# Reshaping a minibinder for a bacterial response regulator

The target is a response regulator from *Desulfocurvibacter africanus*, a protein with a CheY-like receiver domain and a winged-helix DNA-binding domain. The site lies on the receiver domain, across its first helix and the neighbouring loops.

Target sequence: MSDKPVCFVIEDEPIYVAIITEVLEKMNYQTVAAHSEKEAMSLLPRIDPALIVVDMHLHGRPRGLEIIRIIRGRSKRLGSVPIIGVSAADLCDLRPAGGNAEMNAFVSKLHLVQGLAEAVQKVA

The starting minibinder, 87 residues long: GDEDILRDIAELFAQLEAVIESGSNKQEVLKEKLKKIKEEYGDEYKEFFDDLLKMVDDKDMTEEQWKKLYKKVKSFARRVLRRYRRQ

The predicted pose of the binder on its target:
């Protein structure tokens, strides 16, 4: 059994799950992936994540911010866990007025490998 | 290696998602990325990359052409991923 910190990955597209997992495991995380919002809510009570990565679009819908809000509301500990949002869209196109207080970093899928590695170092 | 092509294909796929979701269109950037992928990995999938390059060579691609390209790259990405997982 690994004593590595757990990253919870919420992403419906398998190719992105594979890339995210590769990056995080090279950074000494073990990963748990949920491929839908429903799966994410089912798994979340069973894990103790040190880091969460959320695709801002799941199944083509912009569900990421609402998912993050739900996670933050589950407990005091989850209220402060680092959360990284990932998206193919530009951050300016996604960020609502008033900022992004719910997520700790944002990573473009156009530069996923380097961007995710940098974001993890920044927030963890 | 197989990790490198997976990463390059994932970034290509993200470029296409950006075009379809937000209307950001950098057709020349996409074409240059395809040429680089073909040069590095094309022996194994030469016909596929040649077909993609023909598709992006059209002037002023329509929304239908972008969606067709997206579907082809998605199918290819999943094929590459299955091969990667066998290792």
């Amino acid at each position: 059994m690994s004593d590595k910190p757990v990253c919870f990955v919420i992403e419906d597209e398998p190719i992105y799950v594979a890339i995210i997992t590769e990056v995080l495991e090279k950074m000494n995380y073990q990963t748990v992936a949920a491929h839908s919002e429903k799966e994410a809510m089912s798994l979340l009570p069973r894990i103790d994540p040190a880091l969460i990565v959320v695709d801002m679009h799941l199944h083509g819908r912009p569900r990421g911010l609402e998912i993050i809000r739900i996670i933050r509301g589950r407990s005091k500990r989850l209220g402060s866990v680092p959360i990284i949002g990932v998206s193919a869209a530009d951050l300016c196109d996604l960020r609502p007025a008033g900022g992004n207080a719910e997520m700790n970093a944002f990573v473009s899928k156009l530069h996923l490998v380097q961007g995710l590695a940098e974001a993890v170092q920044k927030v963890a | 290696g197989d990790e490198d092509i997976l990463r390059d294909i994932a970034e290509l796929f993200a470029q296409l998602e950006a075009v379809i979701e937000s209307g950001s269109n950098k057709q020349e950037v996409l074409k240059e990325k395809l040429k680089k992928i073909k040069e590095e990995y094309g022996d194994e999938y030469k016909e596929f990359f040649d077909d993609l390059l023909k598709m992006v060579d059209d002037k002023d691609m329509t929304e239908e052409q972008w969606k067709k390209l997206y579907k082809k790259v998605k199918s290819f990405a999943r094929r590459v991923l299955r091969r990667y997982r066998r290792q």

All structures and binding effects here are computational predictions, not laboratory measurements. In each round, a script makes substitutions in the current lead, meaning the best design so far. Headings name the binder residues being replaced.

## Round 1: methionine in place of Phe13, leucine in place of Ala14

On the binder's first helix, Phe13 rests against target Glu13 and Tyr16. Ala14 touches target Tyr16, Lys109 and Leu110, with a backbone hydrogen bond to the tyrosine. What is the expected affinity change?

A large decrease. No reliable bound arrangement emerges. Leucine may crowd a space suited to alanine, though methionine could also contribute.

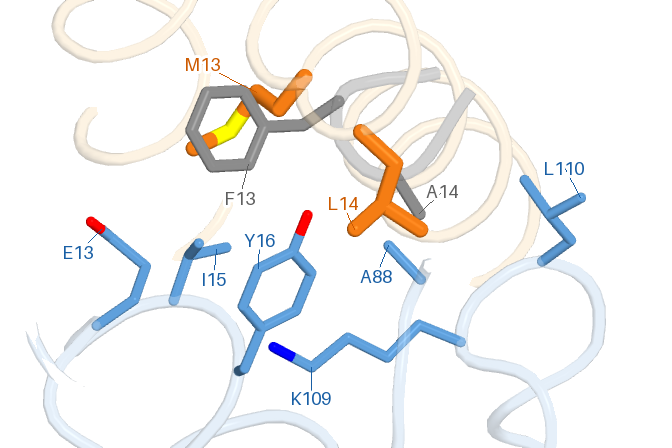
Leucine replacing Ala14 and methionine replacing Phe13, with old side chains gray, new ones orange, and target residues, including Tyr16 and Lys109, blue. Here and below, any dashes link polar atoms that lie close in one sampled model; only those that persist from model to model count as bonds in the text.

## Round 2: asparagine in place of Leu6, proline in place of Arg7, leucine in place of Ala18

Binder Leu6 touches target Ile15 and Ile19, while Arg7 meets target Ile19 and Val113 and forms a salt bridge with Glu22. Binder Ala18 grazes target Ala88. What would you expect for binding?

It is predicted to weaken. Leu18 settles against target Ala88, but Asn6 has no lasting contact and Pro7 keeps only target Val113. Proline, lacking a backbone amide hydrogen, may also unsettle the helix.

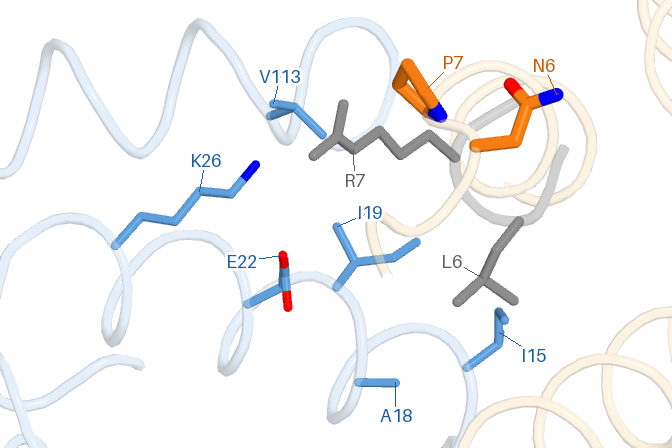
Proline replacing Arg7 and asparagine replacing Leu6, near target Ile19 and Glu22.

## Round 3: tryptophan in place of Leu6 and Glu17, glutamate in place of Gln15

Binder Leu6 lies against target Ile15 and Ile19, and Gln15 against target Leu110. Binder Glu17 hydrogen-bonds to target Tyr16 and pairs with Lys109. Does predicted binding improve?

No, it gets much worse. The binder cannot be placed with confidence, perhaps because the tryptophans add bulk while a charge pair disappears.

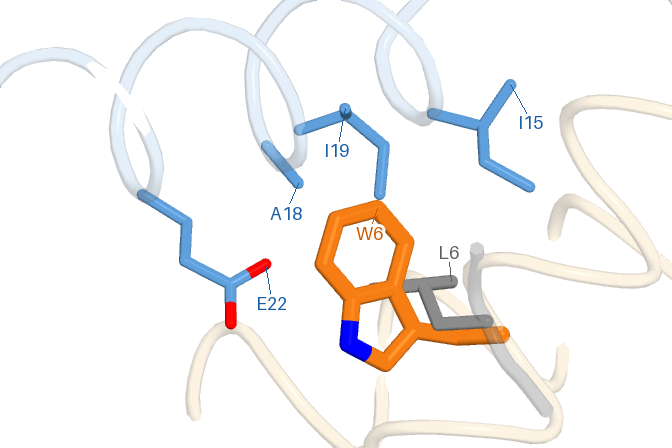
Tryptophan replacing Leu6, overlaid on the earlier pose near target Ile15 and Ile19.

## Round 4: isoleucine in place of Glu11, tyrosine in place of Ser22

Both sit on the binder's first helix, Glu11 skimming target residues Lys109 to Leu112 and Ser22 just reaching target Asp93. Keep or toss?

Keep: predicted binding improves greatly, making this the current lead. Tyr22 hydrogen-bonds to target His57 and Ser87 and nestles against His57, Ala88 and Ala89. Ile11 only brushes target Leu110, while binder Lys74 gains a salt bridge to target Glu13. Tyrosine is the likelier contributor, since its ring and hydroxyl reach a surface that serine is too short for.

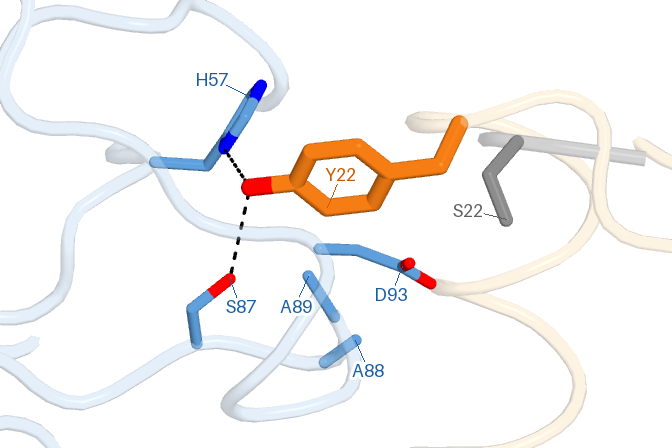
Tyrosine replacing Ser22, near target His57, Ser87 and Ala89.

## Round 5: tyrosine in place of Gln15, isoleucine in place of Leu81

Binder Gln15 now grazes target Leu110, and Leu81, on the binder's fourth helix, rests on target Pro14. Which way is affinity expected to move?

Sharply down. Yet Tyr15 sits against target Leu110, and Ile81 touches both Pro14 and Ile15 of the target. The contacts do not explain the loss.

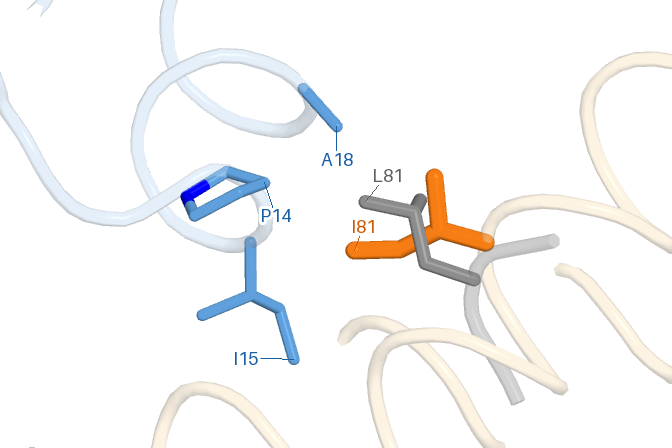
Isoleucine replacing Leu81, near target Pro14 and Ile15.

## Round 6: lysine in place of Ala10, glycine in place of Phe13, isoleucine in place of Glu21

Binder Ala10 touches target Ile15, Phe13 spans target Glu13, Ile15 and Tyr16, and Glu21 meets target His57. What would you predict for binding strength?

A steep predicted drop, with no dependable placement of the binder. Lysine plausibly fits poorly against nonpolar Ile15, while glycine removes packing surface and tends to loosen helices.

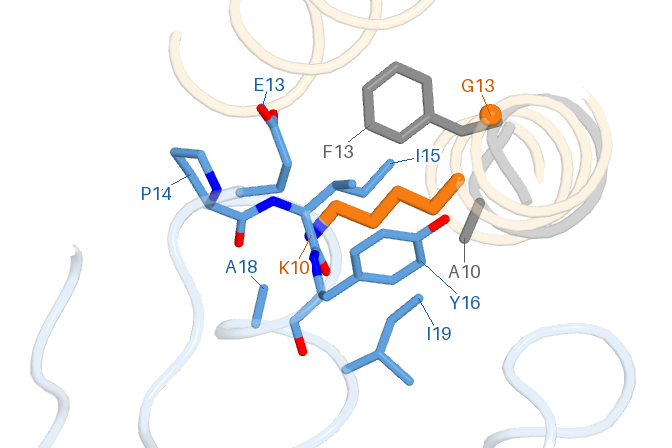
Lysine replacing Ala10 and glycine replacing Phe13, overlaid on the earlier pose near target Ile15 and Tyr16.

## Round 7: glutamate in place of Asp57, leucine in place of Met61, glutamate in place of Arg85

Asp57, in the binder's third helix, and Met61, in a loop, make no lasting target contact. Arg85, in its fourth helix, brushes target Pro14 and Ala18. Does modelled binding improve?

Yes, and this becomes the current lead. None of the new side chains steadily engages the target, although binder Ala18 now rests on target Ala88. Any benefit is probably indirect and cannot be assigned to one substitution.

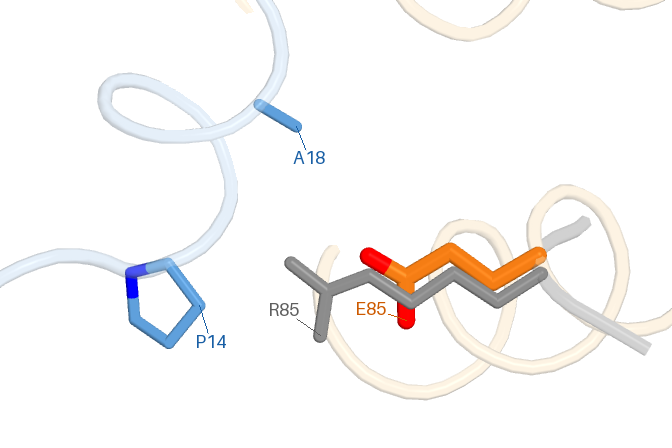
Glutamate replacing Arg85, near target Pro14 and Ala18.

## Round 8: leucine in place of Arg7, tryptophan in place of Phe13

Binder Arg7 pairs with target Glu22, touches Val113 and lies near the target's like-charged Lys26. Binder Phe13 contacts target Glu13 and Tyr16. Keep or toss?

Toss: computed binding is far worse. Leu7 touches target Ile19 and Val113, and Trp13 retains phenylalanine's partners. The lost salt bridge, the larger ring, or both may be responsible.

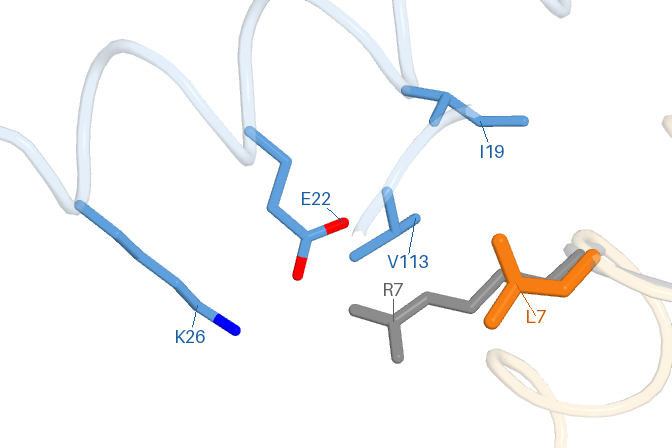
Leucine replacing Arg7, near target Ile19, Glu22 and Val113.

## Round 9: alanine in place of Tyr22 and Arg78

Binder Tyr22 hydrogen-bonds to target His57 and Ser87, and Arg78, on the fourth helix, pairs with target Glu13. What is the expected affinity change?

A decrease. Neither alanine holds a target contact, and binder Lys26 loses its salt bridge to target Asp90. Binder Tyr70 picks up a hydrogen bond to target Glu13, possibly compensating for the arginine, so losing Tyr22 may matter more.

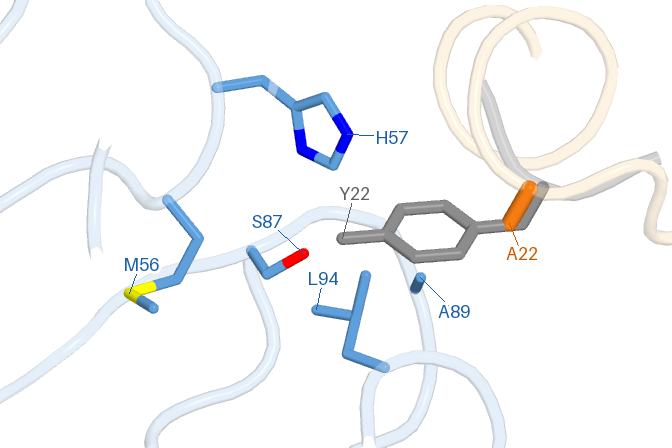
Alanine replacing Tyr22, near target His57, Ser87 and Ala89.

## Round 10: leucine in place of Glu17, methionine in place of Lys74

Binder Glu17 engages target Tyr16 and Lys109, while binder Lys74 pairs with target Glu13. What, if anything, should happen to binding?

It is predicted to weaken greatly, and no trustworthy complex emerges. Nonpolar side chains can replace neither the two salt bridges nor the hydrogen bond to Tyr16, which is the likely problem.

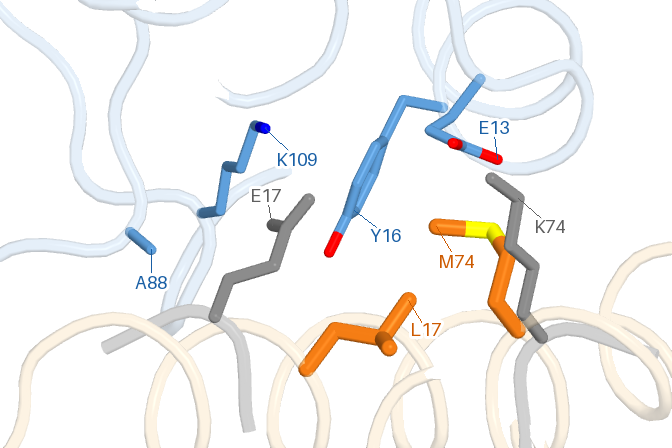
Leucine replacing Glu17 and methionine replacing Lys74, overlaid on the earlier pose near target Glu13, Tyr16 and Lys109.

## Round 11: valine in place of Glu17 and Ala18

Binder Glu17 links target Tyr16 and Lys109, and its neighbour Ala18 touches target Ala88. Do two valines improve predicted binding?

No, they make it much worse. The binder's position becomes uncertain. Losing glutamate's polar contacts probably hurts, and valine, which branches close to the backbone, is also a poor helix former.

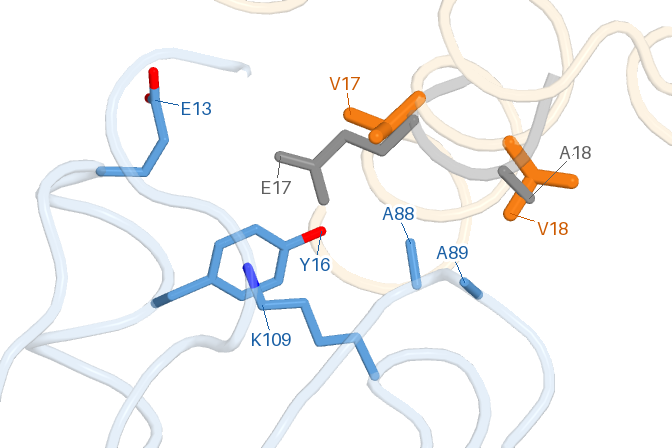
Valines replacing Glu17 and Ala18, near target Tyr16, Ala88 and Lys109.

## Round 12: leucine in place of Phe13, asparagine in place of Arg78

Binder Phe13 lies against target Glu13 and Tyr16, and binder Arg78 forms a salt bridge with that same glutamate. Keep or toss?

Keep: predicted binding improves, and the pair joins the current lead. Leu13 retains target Tyr16, and Asn78 grazes target Pro14. Binder Ala10 gains contact with Tyr16, while Leu6 leaves target Ile15. Leucine may let the helix settle better around the tyrosine, though neither substitution is tested alone.

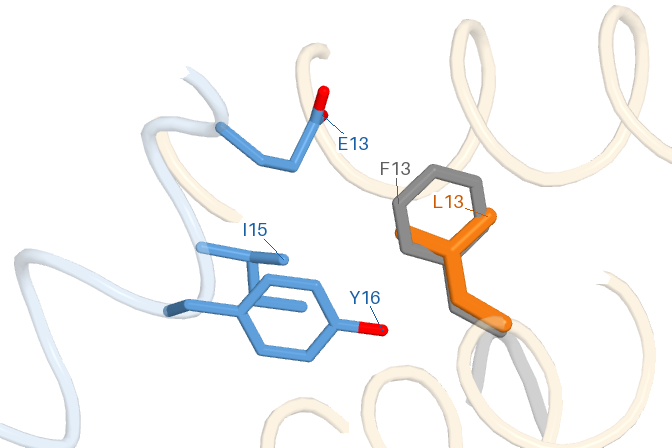
Leucine replacing Phe13, near target Glu13, Ile15 and Tyr16.

## Round 13: leucine in place of Glu17, isoleucine in place of Leu30

Binder Glu17 still holds target Tyr16 and Lys109, whereas Leu30, in the binder's second helix, has no regular target partner. How is affinity expected to change?

It falls steeply. The binder shifts, Leu17 merely skims target Ile15 and Tyr16, and Ile30 stays out of contact. This suggests that glutamate's polar bonds help position the helix.

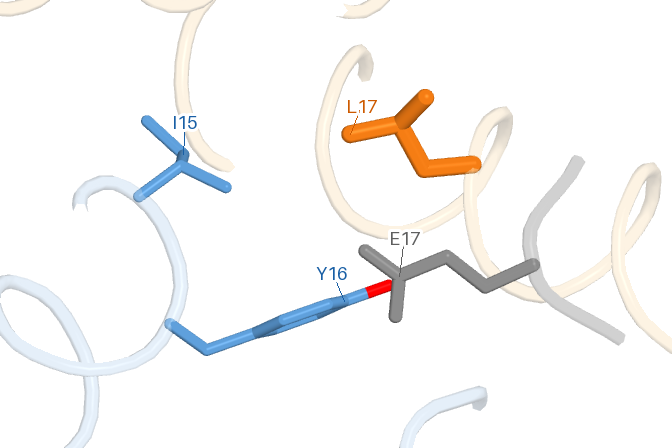
Leucine replacing Glu17 near target Ile15 and Tyr16, with the old binder overlaid on the new pose.

## Round 14: glycine in place of Ala14, leucine in place of Glu17

Both binder residues contact target Tyr16 and Lys109. What would you expect of binding after this pair of substitutions?

A large predicted loss. Gly14 keeps the backbone hydrogen bond to Tyr16, but Leu17 makes only glancing contacts, and the binder shifts. Neither position now engages Lys109, which probably costs the helix an anchor.

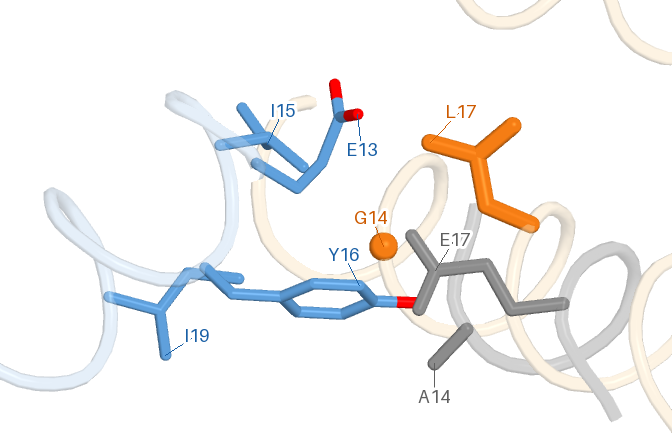
Glycine replacing Ala14 and leucine replacing Glu17 near target Ile15 and Tyr16, with the old binder overlaid on the new pose.

## Round 15: glycine in place of Ala14, arginine in place of Val19 and Glu63

Of these binder residues, only Ala14 consistently meets the target, at Tyr16 and Lys109. Is computed binding any better?

No, it is far worse. Gly14 keeps its backbone bond but loses Lys109, and neither arginine finds a steady target partner. Binder Glu17 also lets go of target Tyr16, and binder Ala18 of target Ala88. Alanine may help seat this stretch of helix, though the added charges could also matter.

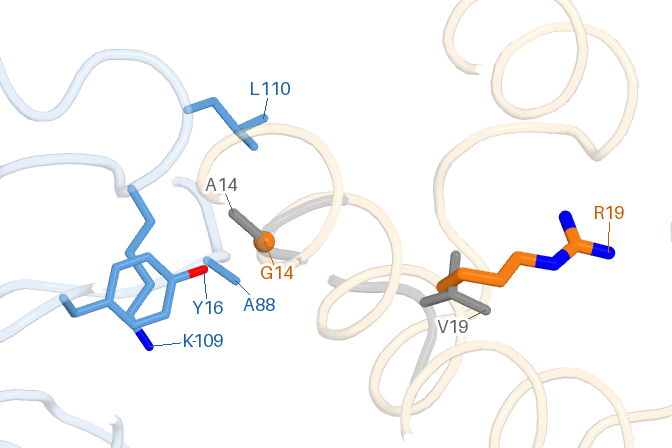
Glycine replacing Ala14 and arginine replacing Val19, shown with target Tyr16, Ala88 and Lys109.

## Round 16: methionine in place of Arg7, alanine in place of Tyr22

Binder Arg7 contacts target Glu22 and Val113. Binder Tyr22 rests on target His57 and Ala89 and hydrogen-bonds to Ser87. Keep or toss?

Toss: modelled binding worsens. Met7 touches target Ile19 and Val113, while Ala22 loses hold of the target. The added nonpolar contact apparently cannot repay the loss of both salt bridge and tyrosine.

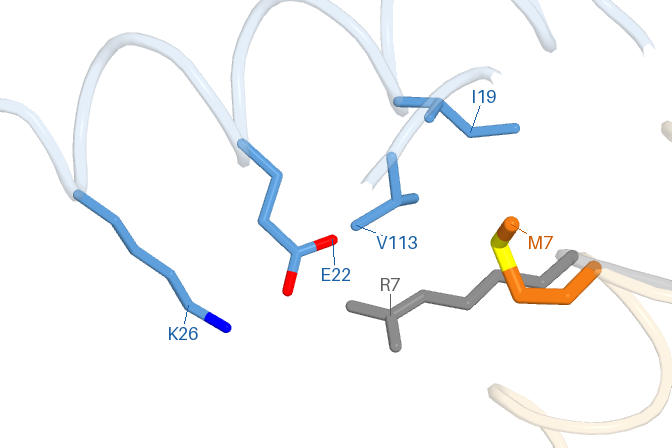
Methionine replacing Arg7, near target Ile19, Glu22 and Val113.

## Round 17: serine in place of Leu13, alanine in place of Glu17, methionine in place of Asn78

Binder Leu13 and Glu17 both lean on target Tyr16, and the glutamate also pairs with target Lys109. Binder Asn78 brushes target Pro14. What is the expected effect on affinity?

A large decrease. Met78 makes firmer contact with Pro14, but Ser13 scarcely reaches Tyr16, and Ala17 only grazes target Ala88. The shorter side chains probably leave the tyrosine poorly covered and the lysine unpaired.

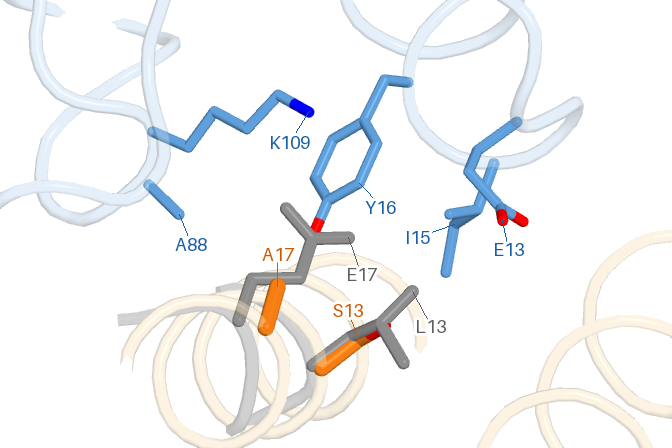
Alanine replacing Glu17 and serine replacing Leu13, near target Tyr16 and Lys109.

## Round 18: asparagine in place of Glu17, lysine in place of Ala18

Binder Glu17 bonds with target Tyr16 and Lys109, and binder Ala18 sits against target Ala88. What do you expect binding to do?

It is predicted to weaken greatly. Asn17 touches target Ala88 instead of glutamate's partners. Lys18 gains a salt bridge to target Asp90, but binder Lys26 loses its own, and Tyr22 loses its bond to target Ser87. Polarity alone seems insufficient at position 17, as asparagine is shorter and uncharged.

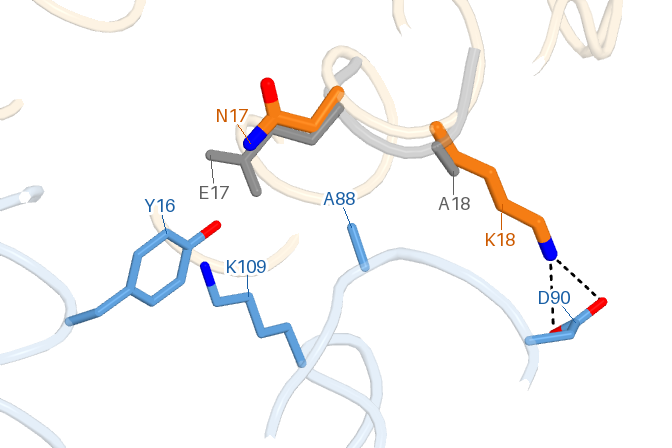
Asparagine replacing Glu17 and lysine replacing Ala18, near target Tyr16, Asp90 and Lys109.

## Round 19: arginine in place of Glu3, aspartate in place of Leu12

Both belong to the binder's first helix, and neither steadily touches the target. Does predicted binding improve?

No, it becomes much worse, with no convincing bound arrangement. Target contacts offer no explanation, but aspartate may destabilize the helix or its packing within the binder.

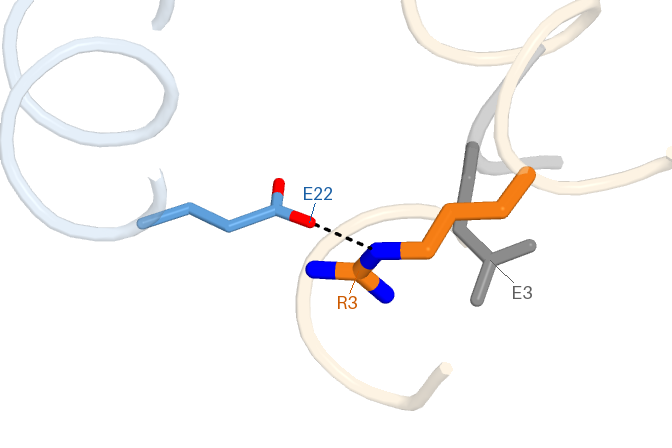
Arginine replacing Glu3, shown with target Glu22.

## The resulting design

The best design comes from round 12 and is predicted to bind far better than the start. It carries Ile11 and Tyr22 from round 4, Glu57, Leu61 and Glu85 from round 7, and Leu13 and Asn78 from round 12.

Its sequence: GDEDILRDIAILLAQLEAVIEYGSNKQEVLKEKLKKIKEEYGDEYKEFFDDLLKMVEDKDLTEEQWKKLYKKVKSFANRVLRRYERQ

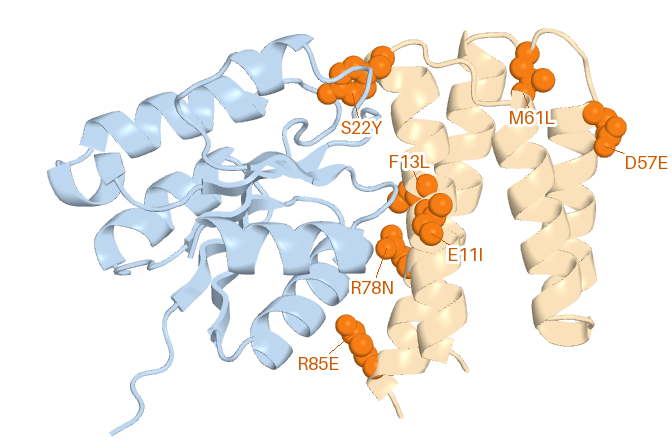
The whole final complex, with the target pale blue, the binder pale orange, and side chains that differ from the start as orange spheres.

## What this target wants

The predictions favor a helix seated on target Tyr16 and Lys109, with glutamate at binder position 17 bonding to both. Every variant replacing it fares much worse, although each also carries other substitutions. Around it, they favor alanine at binder positions 10, 14 and 18, and a medium-sized nonpolar side chain, leucine, at 13. Binder Ile9 and Ala10 cover target Ile15.

Toward the ends of that helix, the favored residues are Arg7, pairing with target Glu22, and Tyr22, reaching target His57, Ser87 and Ala89. Further support comes from binder Lys26 opposite target Asp90, Lys74 opposite target Glu13, and Leu81 against target Pro14.

The predictions argue against glycine or proline in the contact helix, against trading the salt bridges at positions 7 and 17 for nonpolar contacts, and against assuming that a residue outside the interface is free to change.